A binder for this site on an HPt domain-containing protein has to cover a largely helical patch of hydrophobic side chains while accommodating the acidic and polar groups among them. Burying nonpolar surface is generally favorable, but stripping water from a polar group is costly unless it finds a new partner.

Target sequence: MAEDSTSREAFNPARLLDIFDGDTPAIRQVIDETITLMRDILAKLAVGTEAARPQCRALVHELKGLSGNVGADQLHALSQEIEARLRDPSRDFSSCGCAELDEPYSRFLAGVERYLASGVSL

The starting design is a 66-residue minibinder: MTRRERVRERLLAEAERRGPPEARLFVALARRIERGRVDSDAAFEAFLEQVRDMFDLNDEQFEKLL

Structure prediction before any mutation:
């Protein structure tokens, strides 16, 4: 593979900068609103079970969309993979790896913090 | 009413039906049309594909945008 998950950005602001024409206050607002939803999704996934598999699949699908829109490229890629695992009836819920989402989420939050701080330092 | 003006209005209407953060994204996309960022036919078609992809719109939802 020419690229892997470690080559993707934890947070790439390019899409938001393009859509909002560089309006940093609006970008901050959409990121904050998105993080609120991501946090709630991850909390629900953390208590998910095989019985709630369809609900967890829908939550991961939503997380994938949120991640793509805000440039959380690592989180987006893993969400897509986990959604595919959840669609595979040969895999039980415990093998789908929903807890793996926590790391790219934490990296996304750190990336956002660095991005928002960088506008002051330069 | 032009095609671009119709799509702009429909993006704003969609923003009204959605909660944040999607509402804010739809408003920003409508403003791109207003500001002339997608004036060529090729740019406008690419913009429509971007909107479909961003929100995972099915055929019915996408057609309602047009």
């Amino acid at each position: 593979m020419a690229e892997d998950s470690t080559s993707r950005e934890a947070f790439n602001p390019a899409r938001l900068l393009d859509i909002f024409d560089g309006d940093t206050p609006a970008i901050r607002q959409v990121i904050d609103e998105t993080i609120t939803l991501m946090r709630d999704i991850l909390a629900k996934l953390a208590v998910g079970t095989e019985a709630a598999r369809p609900q967890c699949r829908a939550l991961v699908h939503e997380l994938k969309g949120l991640s793509g829109n805000v440039g959380a490229d690592q989180l987006h890629a893993l969400s897509q993979e986990i959604e595919a695992r959840l669609r595979d009836p040969s895999r039980d819920f415990s093998s789908c790896g929903c807890a793996e989402l926590d790391e790219p989420y934490s990296r996304f939050l750190a990336g956002v913090e660095r991005y928002l701080a960088s506008g002051v330092s330069l | 009413m032009t095609r671009r003006e119709r799509v702009r209005e429909r993006l704003l209407a969609e923003a009204e039906r959605r909660g944040p953060p999607e509402a804010r994204l739809f408003v920003a996309l409508a403003r791109r049309i207003e500001r002339g960022r997608v004036d060529s036919d090729a740019a406008f078609e690419a913009f429509l594909e971007q909107v479909r992809d961003m929100f995972d719109l099915n055929d019915e939802q996408f057609e309602k945008l047009l």

Nothing here was measured; every structure and binding effect is a computational prediction. The binder's second helix makes most of the contacts, lying across the target's I19, F20, V30 and L37, with the target's acidic D18, D21 and E33 close by. Each mutant alters the binder and is compared with the best design so far.

## Mutant 1: P20E

Predicted affinity for the P20E variant stays about the same. The binder's P20, in helix 2, rests against the target's E33. Glutamate keeps that contact but brings two negative charges together, with little apparent cost, perhaps because water screens them. The mutation is not kept.

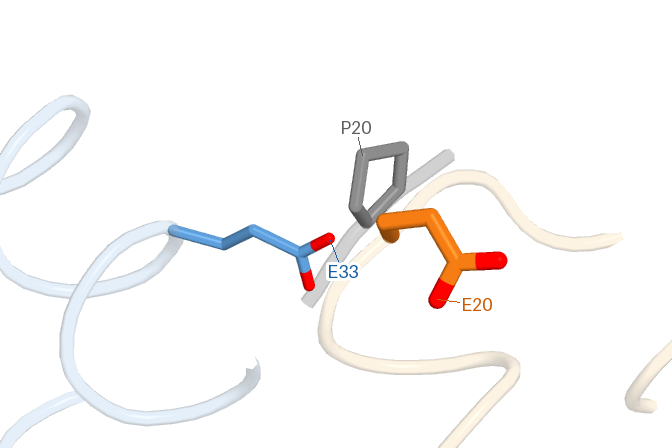
P20E beside the target's E33, with the old side chain in gray, the new one in orange and target residues in blue. These views use one predicted model apiece and draw its polar contacts as dashes; only those that persist from model to model count as bonds in the text.

## Mutant 2: R24Y

Note on R24Y: predicted binding goes down. The binder's R24, in helix 2, lies against the target's F20, Q29 and V30, hydrogen-bonds to Q29 and forms a salt bridge with E33. Tyrosine hydrogen-bonds to both Q29 and E33 but loses the charge pairing and the F20 contact. A rigid ring may fit here less well than a flexible chain.

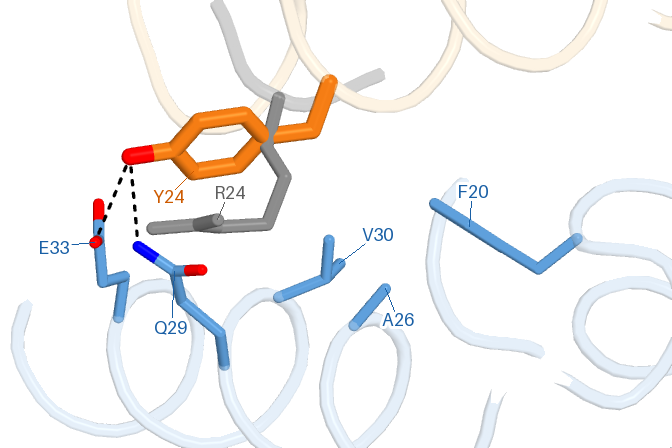
R24Y with the target's F20, Q29, V30 and E33.

## Mutant 3: R24F

Modelled binding to the target under R24F is severely impaired. Phenylalanine touches the target's F20, Q29, V30 and E33 but offers no polar partner to Q29 or E33. The comparison with tyrosine suggests that its hydroxyl softens the cost of placing a ring beside these groups.

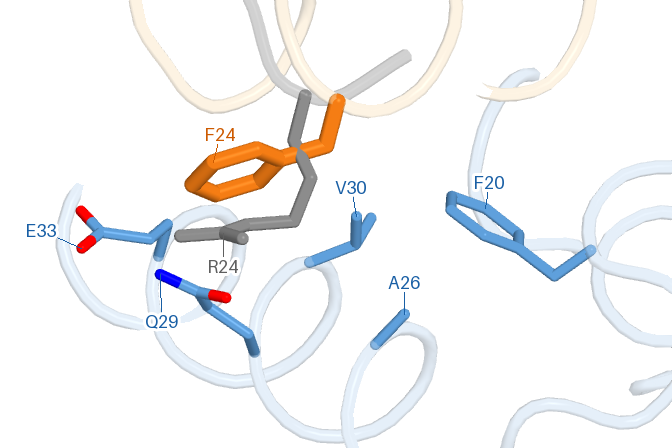
R24F with the target's F20, Q29, V30 and E33.

## Mutant 4: P21L

Predicted affinity for the P21L variant is essentially unchanged. The binder's P21, in helix 2, contacts the target's E33, T34, L37 and L66, whereas leucine reaches V30 and T34. Neighboring binder residues also lose a few contacts. This looks like an even trade of nonpolar packing, and the starting design stays in place.

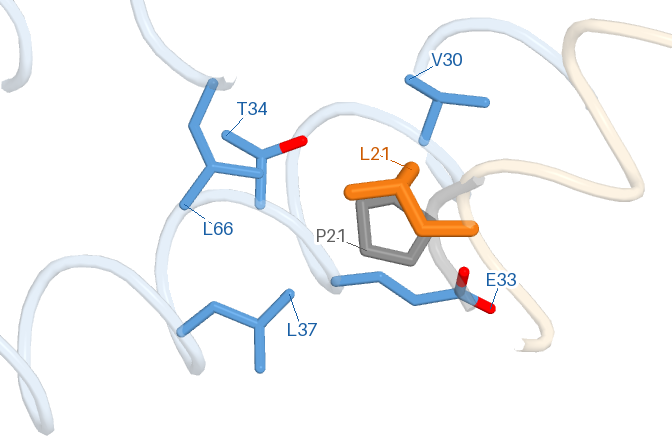
P21L with the target's V30, E33, T34, L37 and L66.

## Mutant 5: L25Q

Note on L25Q: computed binding drops sharply. The binder's L25, in helix 2, nestles against the target's F20, V30 and N69. Glutamine only grazes these residues and I19. A polar amide is probably a poor substitute for leucine on this mostly hydrophobic surface.

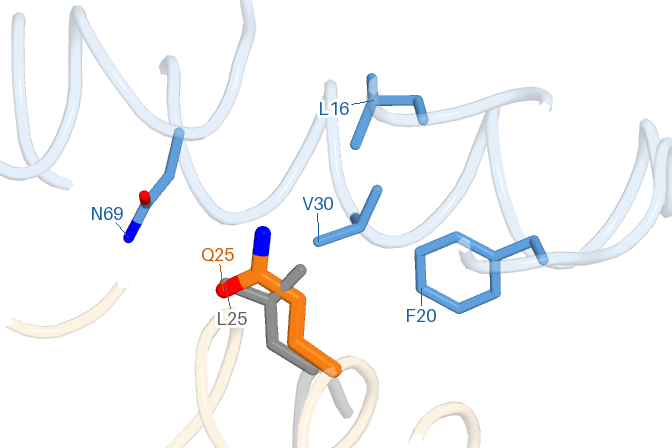
L25Q with the target's L16, F20, V30 and N69.

## Mutant 6: L29V

Binding to the target under L29V is predicted to be impaired. Leucine and valine both touch the target's I19 from helix 2, though the binder's R24 loses contact with the target's F20. Valine is shorter and less suited to helices, and either property could contribute.

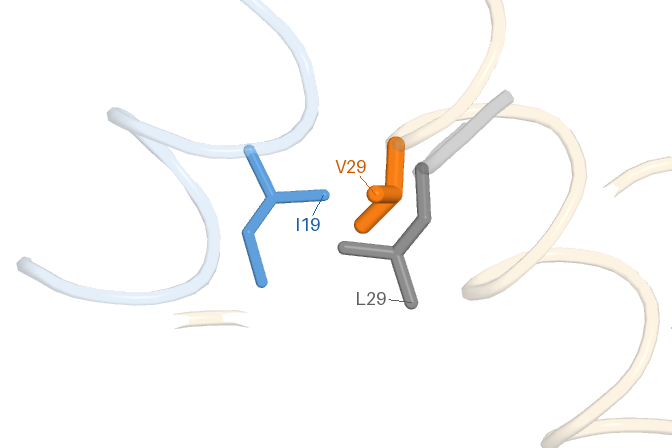
L29V beside the target's I19.

## Mutant 7: D56S

Predicted affinity for the D56S variant holds roughly steady. The binder's D56, in a loop, hydrogen-bonds to the target's H61, while serine makes no lasting contact. That bond seems to add little, as is common when water can replace a polar partner. Serine is not adopted.

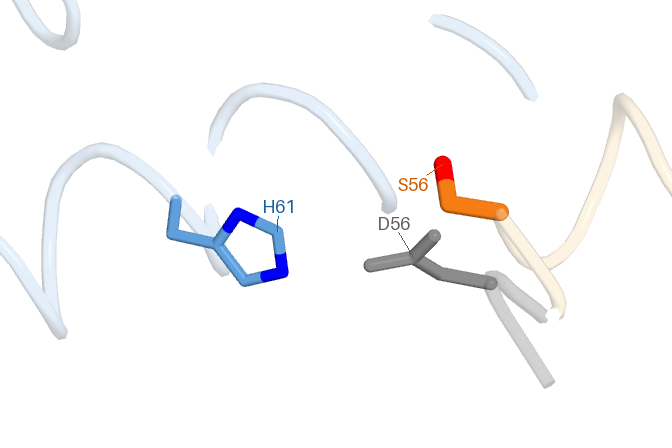
D56S beside the target's H61.

## Mutant 8: P21D

Note on P21D: predicted binding falls steeply. The mutant yields no reliable bound arrangement, so there are no new contacts to inspect. Aspartate presumably suffers from bringing a negative charge to where proline met the target's hydrophobic L37 and L66 and acidic E33.

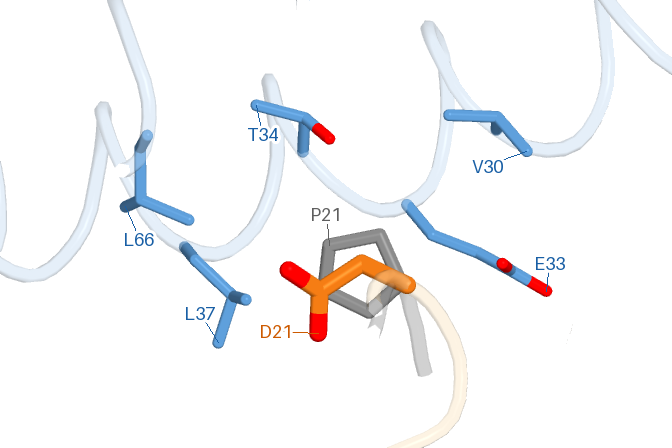
P21D with the target's V30, E33, T34, L37 and L66.

## Mutant 9: L25Y

Modelled binding to the target under L25Y is improved. Tyrosine retains leucine's contacts with the target's F20, V30 and N69, extends to L16, and hydrogen-bonds to the backbone of N69 and V70. The ring probably fills the hydrophobic space more fully while its hydroxyl finds polar partners. The binder's P21 loses touch with the target's T34, but this mutant becomes the best design so far, and Y25 is carried forward.

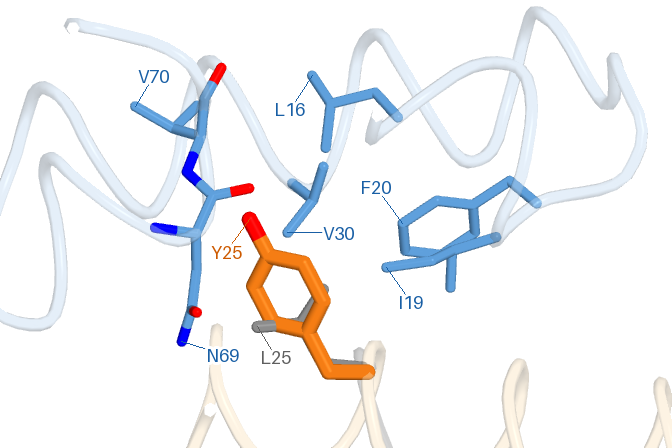
L25Y with the target's L16, I19, F20, V30, N69 and V70.

## Mutant 10: R24E

Predicted affinity for the R24E variant stays about level. Glutamate replaces the salt bridge to the target's E33 with a nearby like charge, yet touches F20 and V30 and hydrogen-bonds to Q29. The salt bridge therefore looks dispensable, at least with Y25 present. Taken with the aromatic mutants, this suggests that a flexible, polar-tipped chain matters more than its charge. R24 stays.

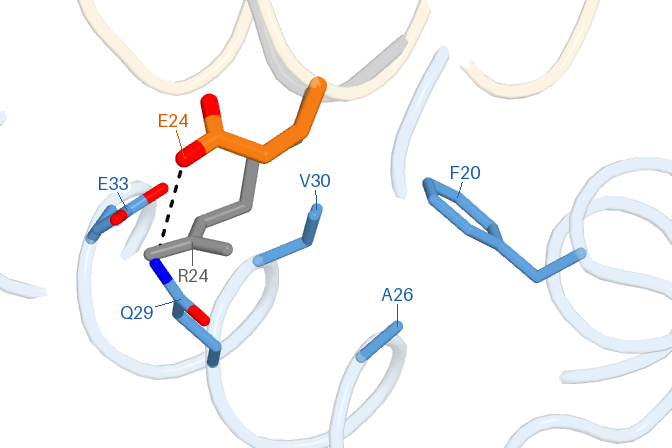
R24E with the target's F20, Q29, V30 and E33.

## Mutant 11: Y25K

Note on Y25K: computed binding is far weaker. No dependable bound structure emerges. Lysine gives up the ring that covered the target's L16, F20 and V30, and would probably have to bury a charge among them.

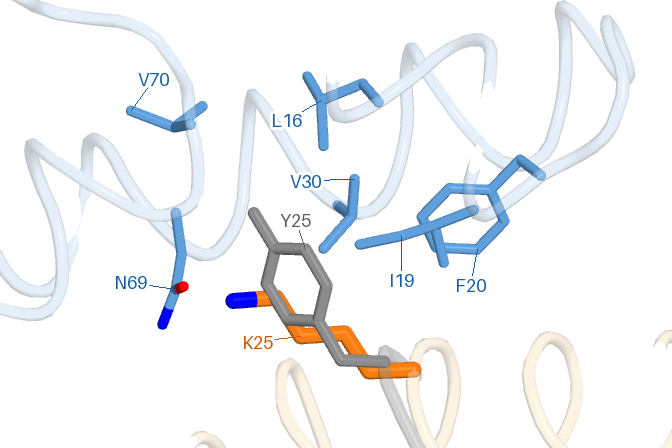
Y25K with the target's L16, I19, F20, V30, N69 and V70.

## Mutant 12: R32N

Binding to the target under R32N is predicted to be largely preserved. The binder's R32, in helix 2, touches the target's I19 and engages D18 through both a salt bridge and a backbone hydrogen bond. Asparagine instead hydrogen-bonds to the backbone of I19. This simpler polar contact appears sufficient but offers no advantage, so R32 remains.

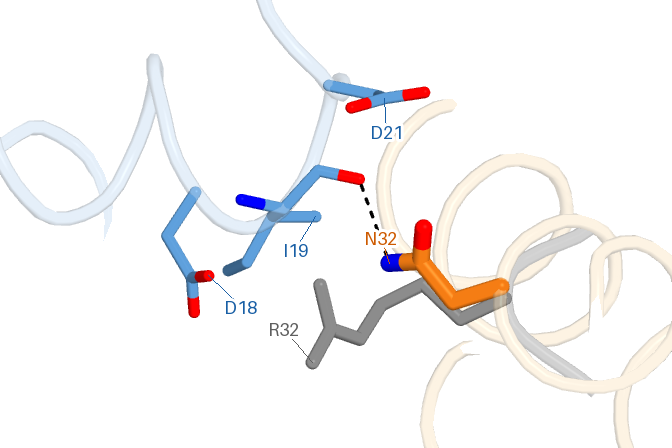
R32N with the target's D18, I19 and D21.

## Mutant 13: A28F

Predicted affinity for the A28F variant scarcely moves. The binder's A28, in helix 2, sits against the target's I19 and F20, and phenylalanine additionally reaches D23 and A26. Meanwhile, the binder's L29 and R32 lose contact with I19, and its Y25 loses the hydrogen bond to the target's V70. Gains and losses may cancel, and alanine is retained.

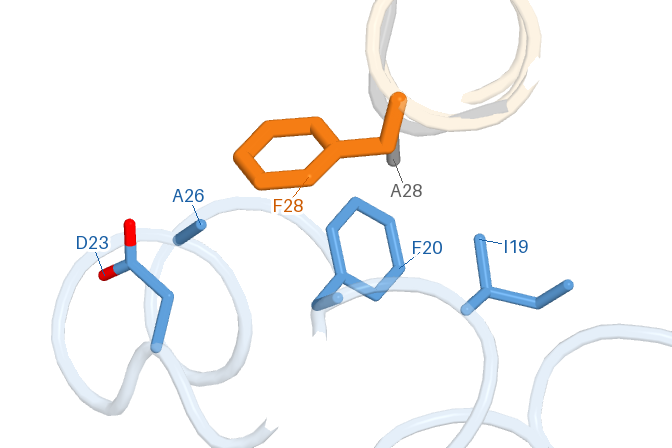
A28F with the target's I19, F20, D23 and A26.

## Mutant 14: R37Q

Note on R37Q: predicted binding stays about where it is. The binder's R37, in a loop, forms a salt bridge with the target's D21, which glutamine merely brushes. The binder's R35 also pairs with that aspartate, possibly making R37 redundant. The mutation is not kept.

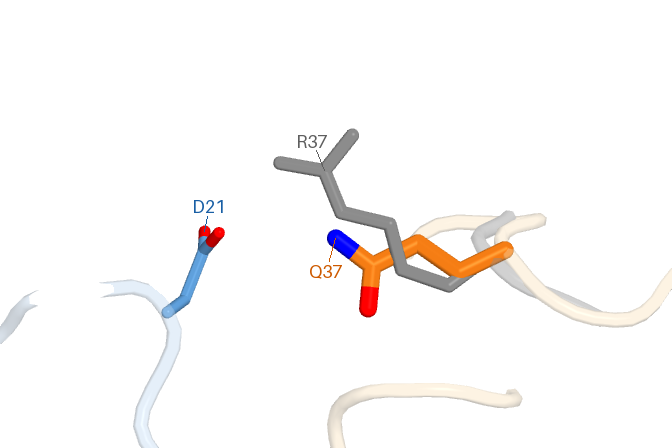
R37Q beside the target's D21.

## Mutant 15: P21L

Modelled binding to the target under P21L, now alongside Y25, is improved. In this background, proline touches only the target's L37 and L66, while leucine spans V30, T34 and L37. Some neighboring contacts disappear, including the hydrogen bond from the binder's Y25 to the target's V70.

The same mutation was neutral alongside L25. Plausibly, tyrosine shifts the fit so that proline packs less well and leucine has more to offer. This mutant becomes the best design so far.

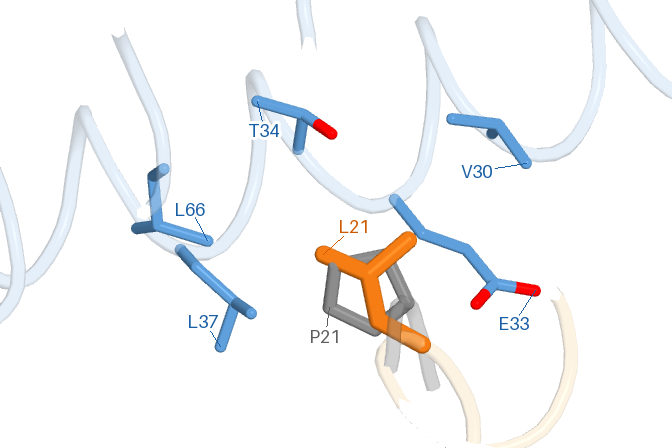
P21L in the Y25 background, with the target's V30, E33, T34, L37 and L66.

## Mutant 16: L29Q

Predicted affinity for the L29Q variant goes down. Glutamine still touches the target's I19, but the binder's Y25 no longer does, and the binder's contacts with the target's D18 rearrange. These shifts do not clearly explain the loss. Since valine also does worse, leucine's size and hydrophobicity may both matter, and L29 stays.

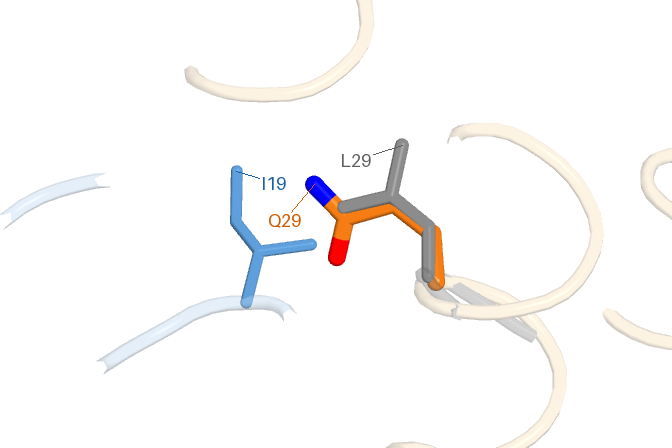
L29Q beside the target's I19.

## What the target wants

The best design overall is P21L+L25Y, with a confidently modelled interface and far better predicted binding than the starting design.

Final sequence: MTRRERVRERLLAEAERRGPLEARYFVALARRIERGRVDSDAAFEAFLEQVRDMFDLNDEQFEKLL

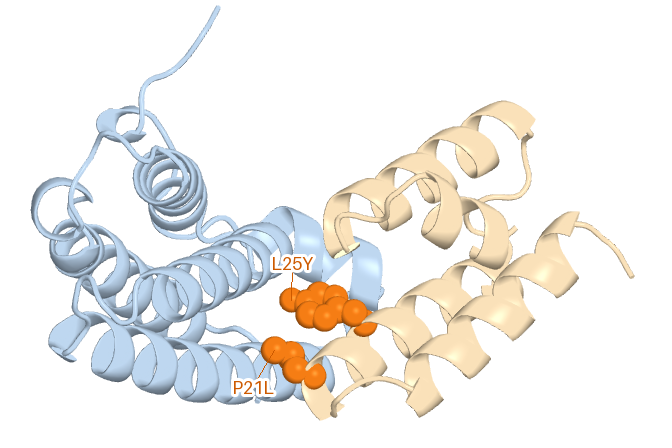
The whole final complex, with the target in pale blue, the binder in pale orange and side chains that differ from the start as orange spheres.

The predictions favor a hydrophobic core along the binder's helix 2. Position 25 does best with tyrosine, which covers the target's L16, I19, F20 and V30 and hydrogen-bonds to the backbone of N69. With that tyrosine present, position 21 prefers leucine against the target's V30, T34 and L37. Position 29 favors leucine against the target's I19, and position 24 suits a flexible polar side chain, of either charge, that can reach the target's Q29.

The binder's positions 20, 28, 32, 37 and 56 each tolerate the one substitution tried, and no salt bridge tested appears essential by itself. Its R35 and M54 also contact the target but remain untested. The predictions argue against aspartate at binder position 21, aromatic rings at 24, glutamine or lysine at 25, and valine or glutamine at 29.